# Editing a minibinder against a DUF86 domain-containing protein

The target is a DUF86 domain-containing protein from the Bacteroidota/Chlorobiota group.

Target sequence: MSKRSDKLLLEDILEAIESILEYTNDITVEEFFTNKKTKDAVVRNFEIIGEAANKLSRELKENNRQVDWQGIIGFRNVIVHDYFGVDYEVVWNIKNNHLPKLKEEIGRLINKY

Starting binder: MTPEEKIALNERIIAEKMPEHAELLRERAAARGRGDTASQDRANDKLYEVYPRLGDAGRDLREARRQQ

The predicted pose of the binder on its target:
């Protein structure tokens, strides 16, 4: 996979992160749980992040092991399986506790590639 | 690994993780009811780790069954 393709994928990831943060800005977790449109948009953007991360070249991921690529790819698995549906409380937790650091790492990688 | 071995492996993973998932949901609900944010966060962190294991095992199980 070329460096150009990886850069486009990283930009897709960053855009999806920024959309999640924008959609959840200034709302409570209770407001998030009750707003189907917002929940659907947030989940769709997590799917985009996971799918784009899965498509990144092996070389990029091997050279940047400080990023938890398996966990990021797992974002798309939050809603893919018939067993569970979407656990929106975990989605909210990921947004608060994992996404800000991912945003910083993706931004740094975009400038490097 | 044979399709039969893949089926057995992934069935064991699901059998192990499904009870853990159910326990975490109960623990989270109880923590929420008493206002215990720290216990809620711990349960959510553990669920974050459990969901990919169950998702991967489910997908691998379906694939192995198609190979039979």
């Amino acid at each position: 996979m070329s460096k150009r393709s990886d850069k486009l994928l990283l930009e897709d990831i960053l855009e999806a992160i920024e959309s999640i943060l924008e959609y959840t800005n200034d709302i409570t977790v209770e407001e998030f749980f009750t707003n189907k449109k917002t929940k659907d948009a947030v989940v769709r953007n997590f799917e985009i992040i996971g799918e784009a991360a899965n498509k990144l070249s092996r070389e990029l991921k091997e050279n940047n092991r400080q990023v938890d690529w398996q966990g990021i790819i797992g974002f798309r698995n939050v809603i893919v399986h018939d067993y569970f549906g979407v656990d929106y409380e975990v989605v909210w937790n990921i947004k608060n506790n994992h996404l800000p650091k991912l945003k910083e790492e993706i931004g740094r990688l975009i400038n490097k590639y | 690994m044979t399709p039969e071995e893949k089926i057995a492996l992934n069935e064991r993973i699901i059998a192990e993780k499904m009870p853990e998932h159910a326990e975490l949901l109960r623990e989270r609900a109880a923590a929420r009811g008493r206002g215990d944010t720290a216990s809620q966060d711990r349960a959510n962190d553990k669920l974050y780790e459990v969901y990919p294991r169950l998702g991967d095992a489910g997908r691998d199980l379906r694939e192995a069954r198609r190979q039979q």

Every structure and binding outcome here is a computed prediction, with no experimental measurement behind it.

## R28V

R28V, in the binder's first helix, reduces predicted binding relative to the starting design. The arginine forms salt bridges with target D87 and E89. Valine has neither the charge nor the reach to pair with these carboxylates, which probably explains the loss, though the mutant cannot be placed reliably on the target.

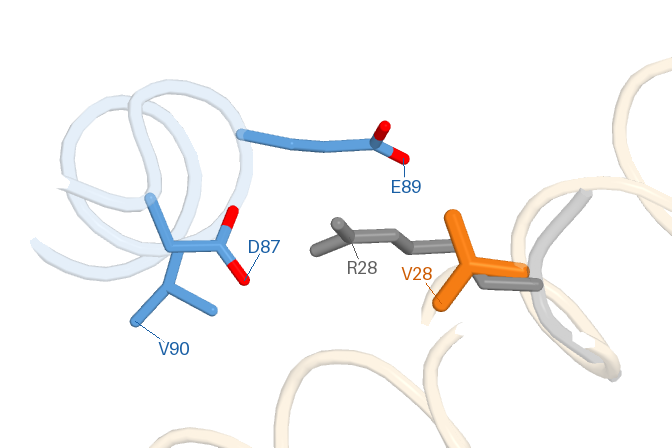
R28V overlaid on the earlier design's pose, with the old side chain gray, the new one orange, and target D87, E89 and V90 blue. Throughout, dashed lines are the polar contacts of just the one model drawn; a bond that most other predictions lack is treated as absent in the text.

## N44V/G55Q

The helix 2 pair N44V/G55Q is predicted to destabilize the complex. Binder N44 hydrogen-bonds to target E89 and rests against V90 and N93, while binder G55 only grazes target H81. A valine side chain cannot make that hydrogen bond, but with the mutant's pose uncertain, either edit could be responsible.

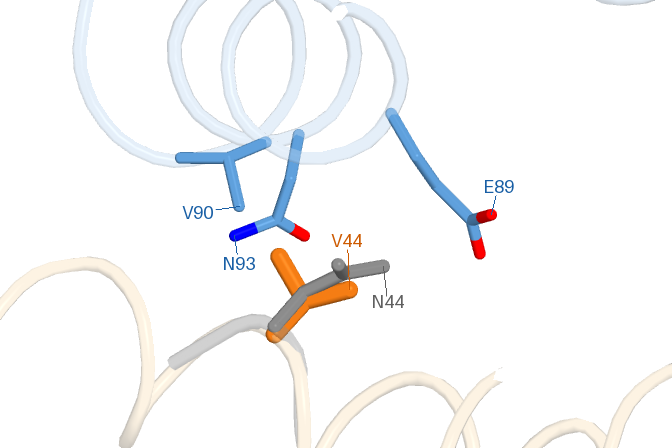
N44V overlaid on the earlier pose, near target E89, V90 and N93.

## D56Y

D56Y improves predicted binding, and this mutant becomes the incumbent. The helix 2 aspartate hydrogen-bonds to target N77; the tyrosine instead bonds to target Q70 and lies against I73. The likely benefit is a ring that covers hydrophobic surface while still offering a polar tip.

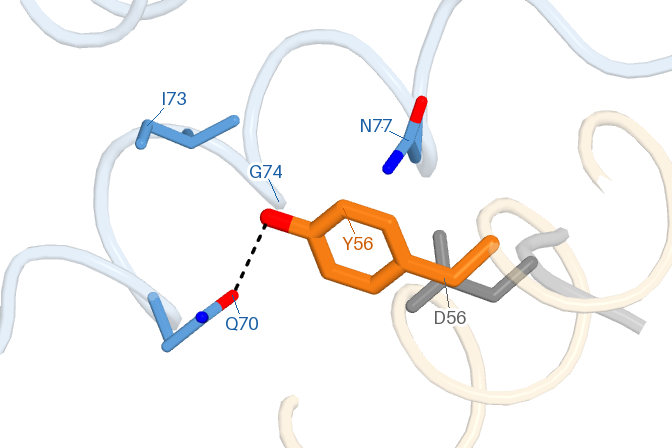
D56Y with target Q70, I73, G74 and N77.

## R28K/L47K

A large predicted loss follows from R28K/L47K. Lysine keeps the charge at binder position 28 but may not reproduce arginine's bridging of target D87 and E89. The other edit puts a charge on helix 2 where the starting design's leucine meets target V90. Both could hurt, and there is no dependable pose to help separate them.

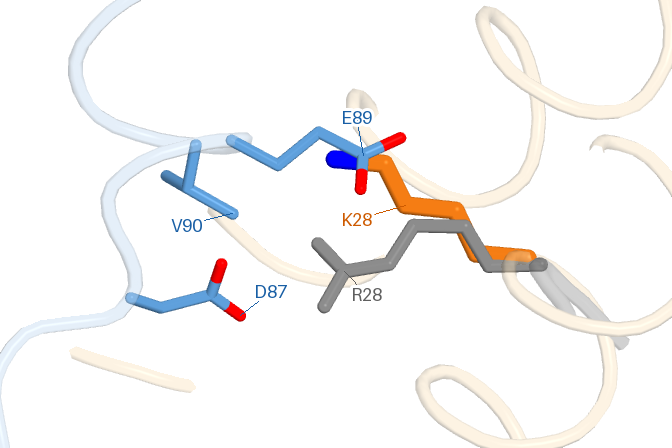
R28K overlaid on the earlier pose, beside target D87, E89 and V90.

## Y51I

With Y51I, predicted binding is reduced. This helix 2 tyrosine nestles against target V78, F84 and V90 and hydrogen-bonds to D87. Isoleucine is hydrophobic but shorter and has no hydroxyl, so it probably suits this mixed surface less well. Its own contacts are uncertain.

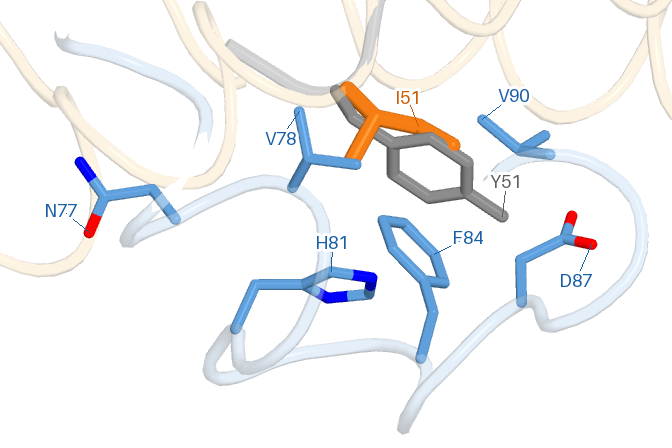
Y51I among target N77, V78, H81, F84, D87 and V90.

## D41A/Y48N

D41A/Y48N is predicted to destabilize the complex greatly. On helix 2, binder D41 hardly reaches target N93, whereas binder Y48 sits against target I94 and H98. Trading that ring for a small amide is the likelier cause, but the edits are not tested separately and the mutant has no reliable placement.

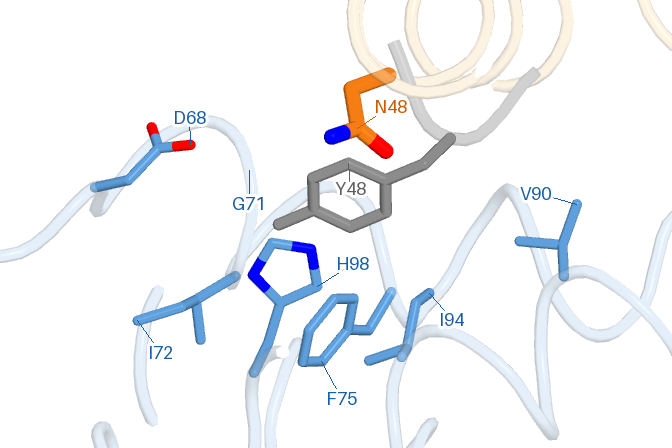
Y48N with target D68, G71, I72, F75, V90, I94 and H98.

## S39A/G55Y

S39A/G55Y gives a predicted gain, so both helix 2 edits join D56Y in the incumbent. Position 39 makes no lasting contact before or after. Where glycine merely brushes target N77, the new tyrosine lies against target N77 and H81 and hydrogen-bonds to the histidine.

Elsewhere, binder D45 gains a hydrogen bond to target H98, and contact with target V90 passes from binder Y51 to Y48. Filling the space at 55 is a plausible explanation, although S39A may contribute.

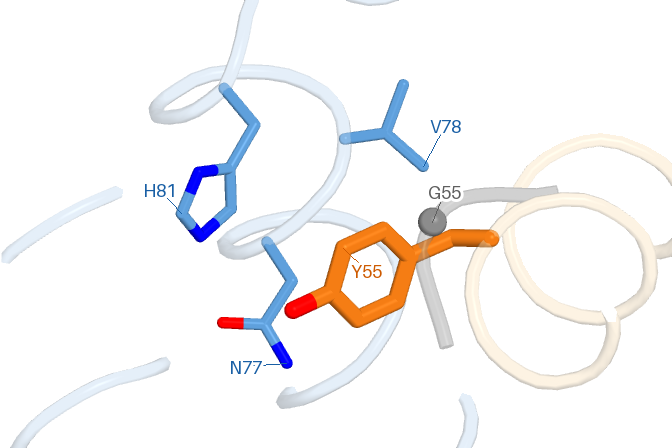
G55Y beside target N77, V78 and H81.

## M18L

Predicted binding falls sharply with M18L. The helix 1 methionine leans on target F84, and the mutant yields no trustworthy pose. Both side chains are hydrophobic and similar in size, so the contacts do not explain so large a drop.

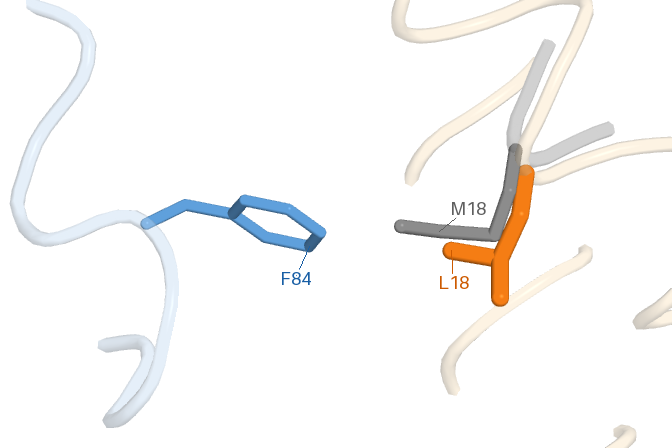
M18L next to target F84.

## R32S/D45S

R32S/D45S brings a large predicted loss. Binder R32, on helix 1, forms a salt bridge with target E89, and binder D45, on helix 2, hydrogen-bonds to target N93 and H98. Serine is probably too short for either job, but the mutant's pose is unresolved and neither edit can be singled out.

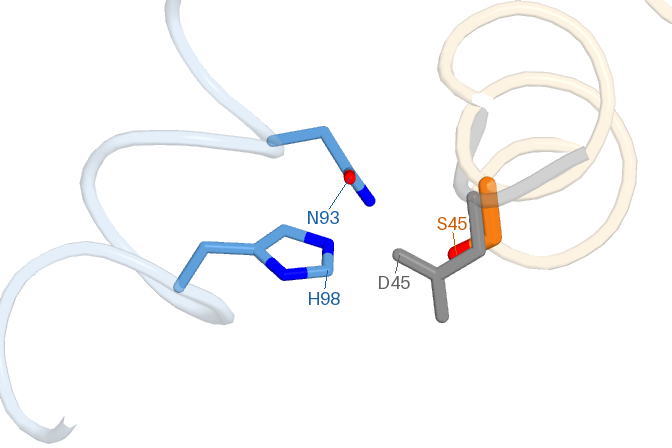
D45S with target N93 and H98.

## Y51A

Y51A greatly reduces predicted binding. In the incumbent, the tyrosine contacts target V78 and F84 and hydrogen-bonds to D87. The mutant is not confidently placed, but a lone methyl group would be expected to forfeit the hydrogen bond and most of the packing.

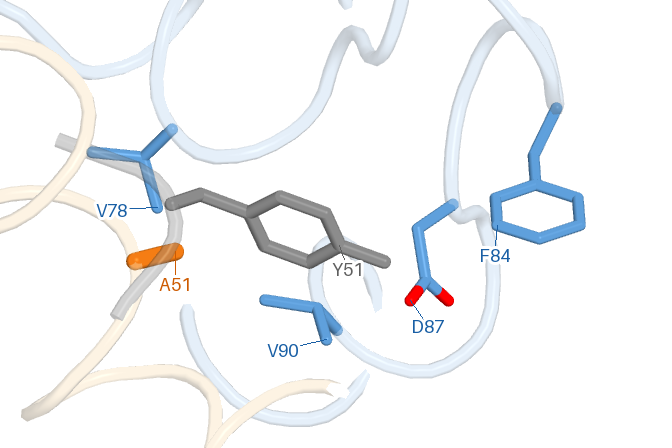
Y51A near target V78, F84, D87 and V90.

## P52N

P52N produces a large predicted gain and is carried into the incumbent. Proline contacts target G74; asparagine keeps that contact and adds packing and a hydrogen bond with target N77. Binder I14 and M18 also pick up target Y83, and binder Y48 reaches target G71, although binder Y55 loses its hydrogen bond to target H81.

Proline lacks a backbone NH and tends to distort helices, so replacing it may let helix 2 settle more favorably, beyond what the new amide contributes.

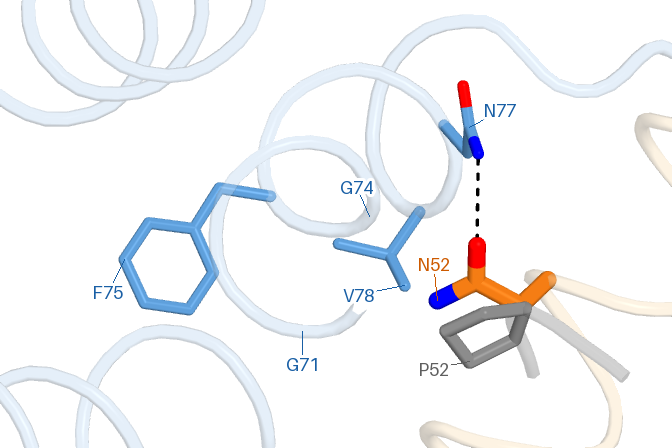
P52N with target G71, G74, F75, N77 and V78.

## H21I

H21I, on helix 1, is predicted to destabilize the complex. Both side chains touch target F84, so the local contacts offer little explanation. Farther away, binder Y48 gains a hydrogen bond to the backbone of target F75, while binder Y55 and Y56 lose packing against target H81 and N77, respectively. The binder may be seated differently.

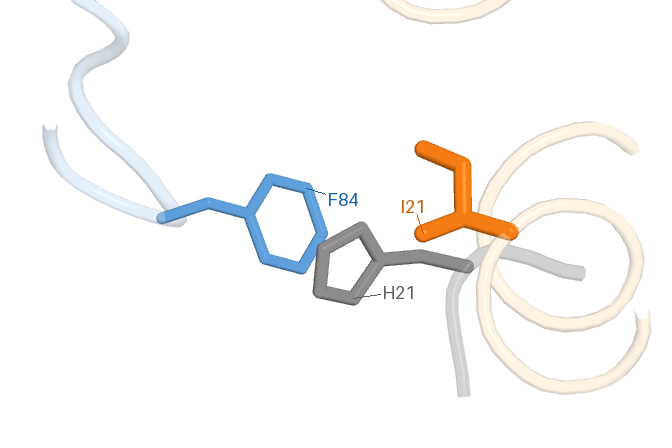
H21I beside target F84.

## Y51N

The predicted loss from Y51N is large. The incumbent's tyrosine touches target V78, H81 and F84 and retains its hydrogen bond to D87; the mutant has no credible pose. Asparagine can form hydrogen bonds but lacks the ring and its reach. Together with isoleucine and alanine, it suggests that this site needs long, aromatic bulk, perhaps with the hydroxyl too.

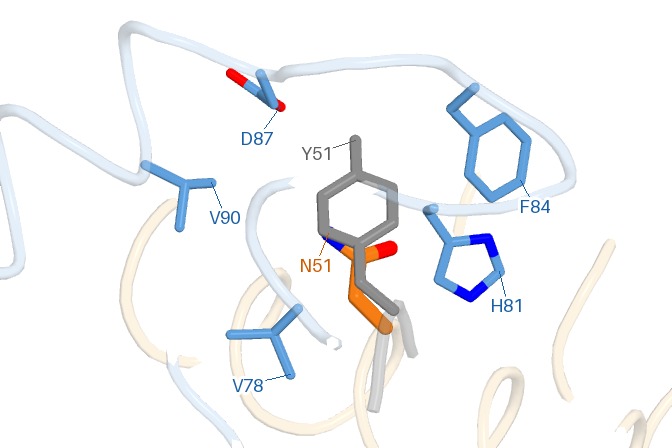
Y51N among target V78, H81, F84, D87 and V90.

## M18V

M18V leaves predicted binding essentially unchanged, and the incumbent keeps methionine. Contact with target Y83 and F84 dwindles to a light touch on F84, so this packing appears dispensable here. The contrast with M18L could reflect side-chain shape or the arrival of P52N in between; the contacts do not settle it.

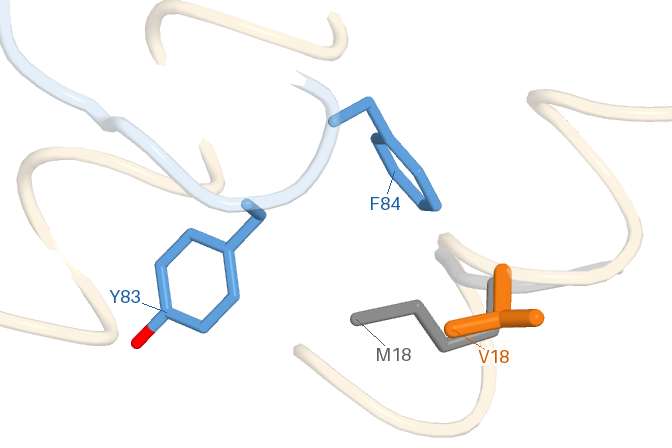
M18V with target Y83 and F84.

## N10L

Predicted binding holds about level with N10L, which is not carried forward. Neither asparagine nor leucine makes a persistent target contact from this helix 1 position, consistent with the lack of effect.

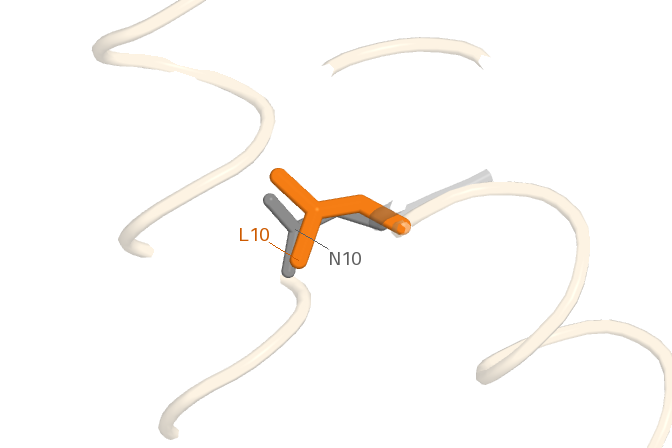
N10L, with no target residue near enough to be drawn.

## Y55L

Y55L is predicted to destabilize the complex strongly. Tyrosine spans target N77, V80 and H81, whereas leucine reaches only N77. Binder N52 also loses its hydrogen bond to target N77, and binder M18 and Y48 lose contact with target Y83 and G74, respectively. The ring seems to support the surrounding interface as well as covering its own patch.

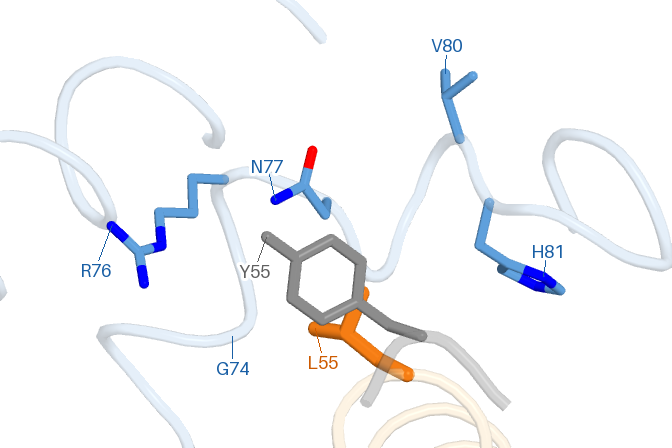
Y55L with target G74, R76, N77, V80 and H81.

## D41N/N44F

Under D41N/N44F, predicted binding is much reduced. Binder position 41 only skims target N93 and N97 either way. Phenylalanine at 44 keeps contact with target V90 and N93 but loses E89. Binder D45 also loses its hydrogen bond to target N93, and binder Y48 its contact with target V90. A hydrophobic residue may fit this partly polar spot poorly, though the charge removed at 41 could also matter.

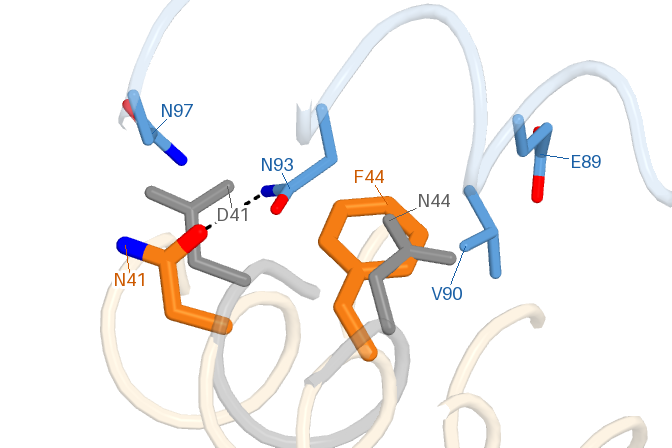
N44F and D41N near target E89, V90, N93 and N97.

## The final design

The best design overall is S39A/P52N/G55Y/D56Y, with a confidently modelled interface and predicted binding far better than at the start.

Final sequence: MTPEEKIALNERIIAEKMPEHAELLRERAAARGRGDTAAQDRANDKLYEVYNRLYYAGRDLREARRQQ

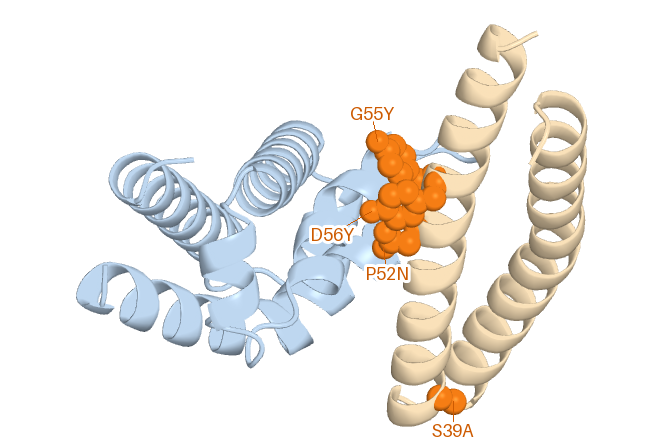
The final complex, with the target pale blue, the binder pale orange, and side chains that differ from the start as orange spheres.

## What this target wants from a binder

The predictions favor a tyrosine-rich face on helix 2. Binder Y48 covers a largely hydrophobic patch including target F75, V78, V90 and I94, and hydrogen-bonds to the target's G71 backbone. Binder Y51 combines packing against target V78, H81 and F84 with a hydrogen bond to D87, while binder Y55 covers target N77, V80 and H81. Asparagine is preferred to proline at binder position 52, and tyrosine to aspartate at 56; both end up hydrogen-bonded to target N77.

Opposite the target's acidic D87 and E89, the predictions favor keeping binder arginines R28 and R32, with the small polar N44 and D45 near target N93. Of these binder residues, only R28 is tested alone. Binder H21 is preferred to isoleucine beside target F84.

The edits to avoid, by these predictions, are non-aromatic replacements at binder positions 51 and 55, probably also at 48, and removal of the charge at 28. Binder position 10 tolerates leucine, while position 18 is ambiguous, accepting valine in one background and strongly disfavoring leucine in another.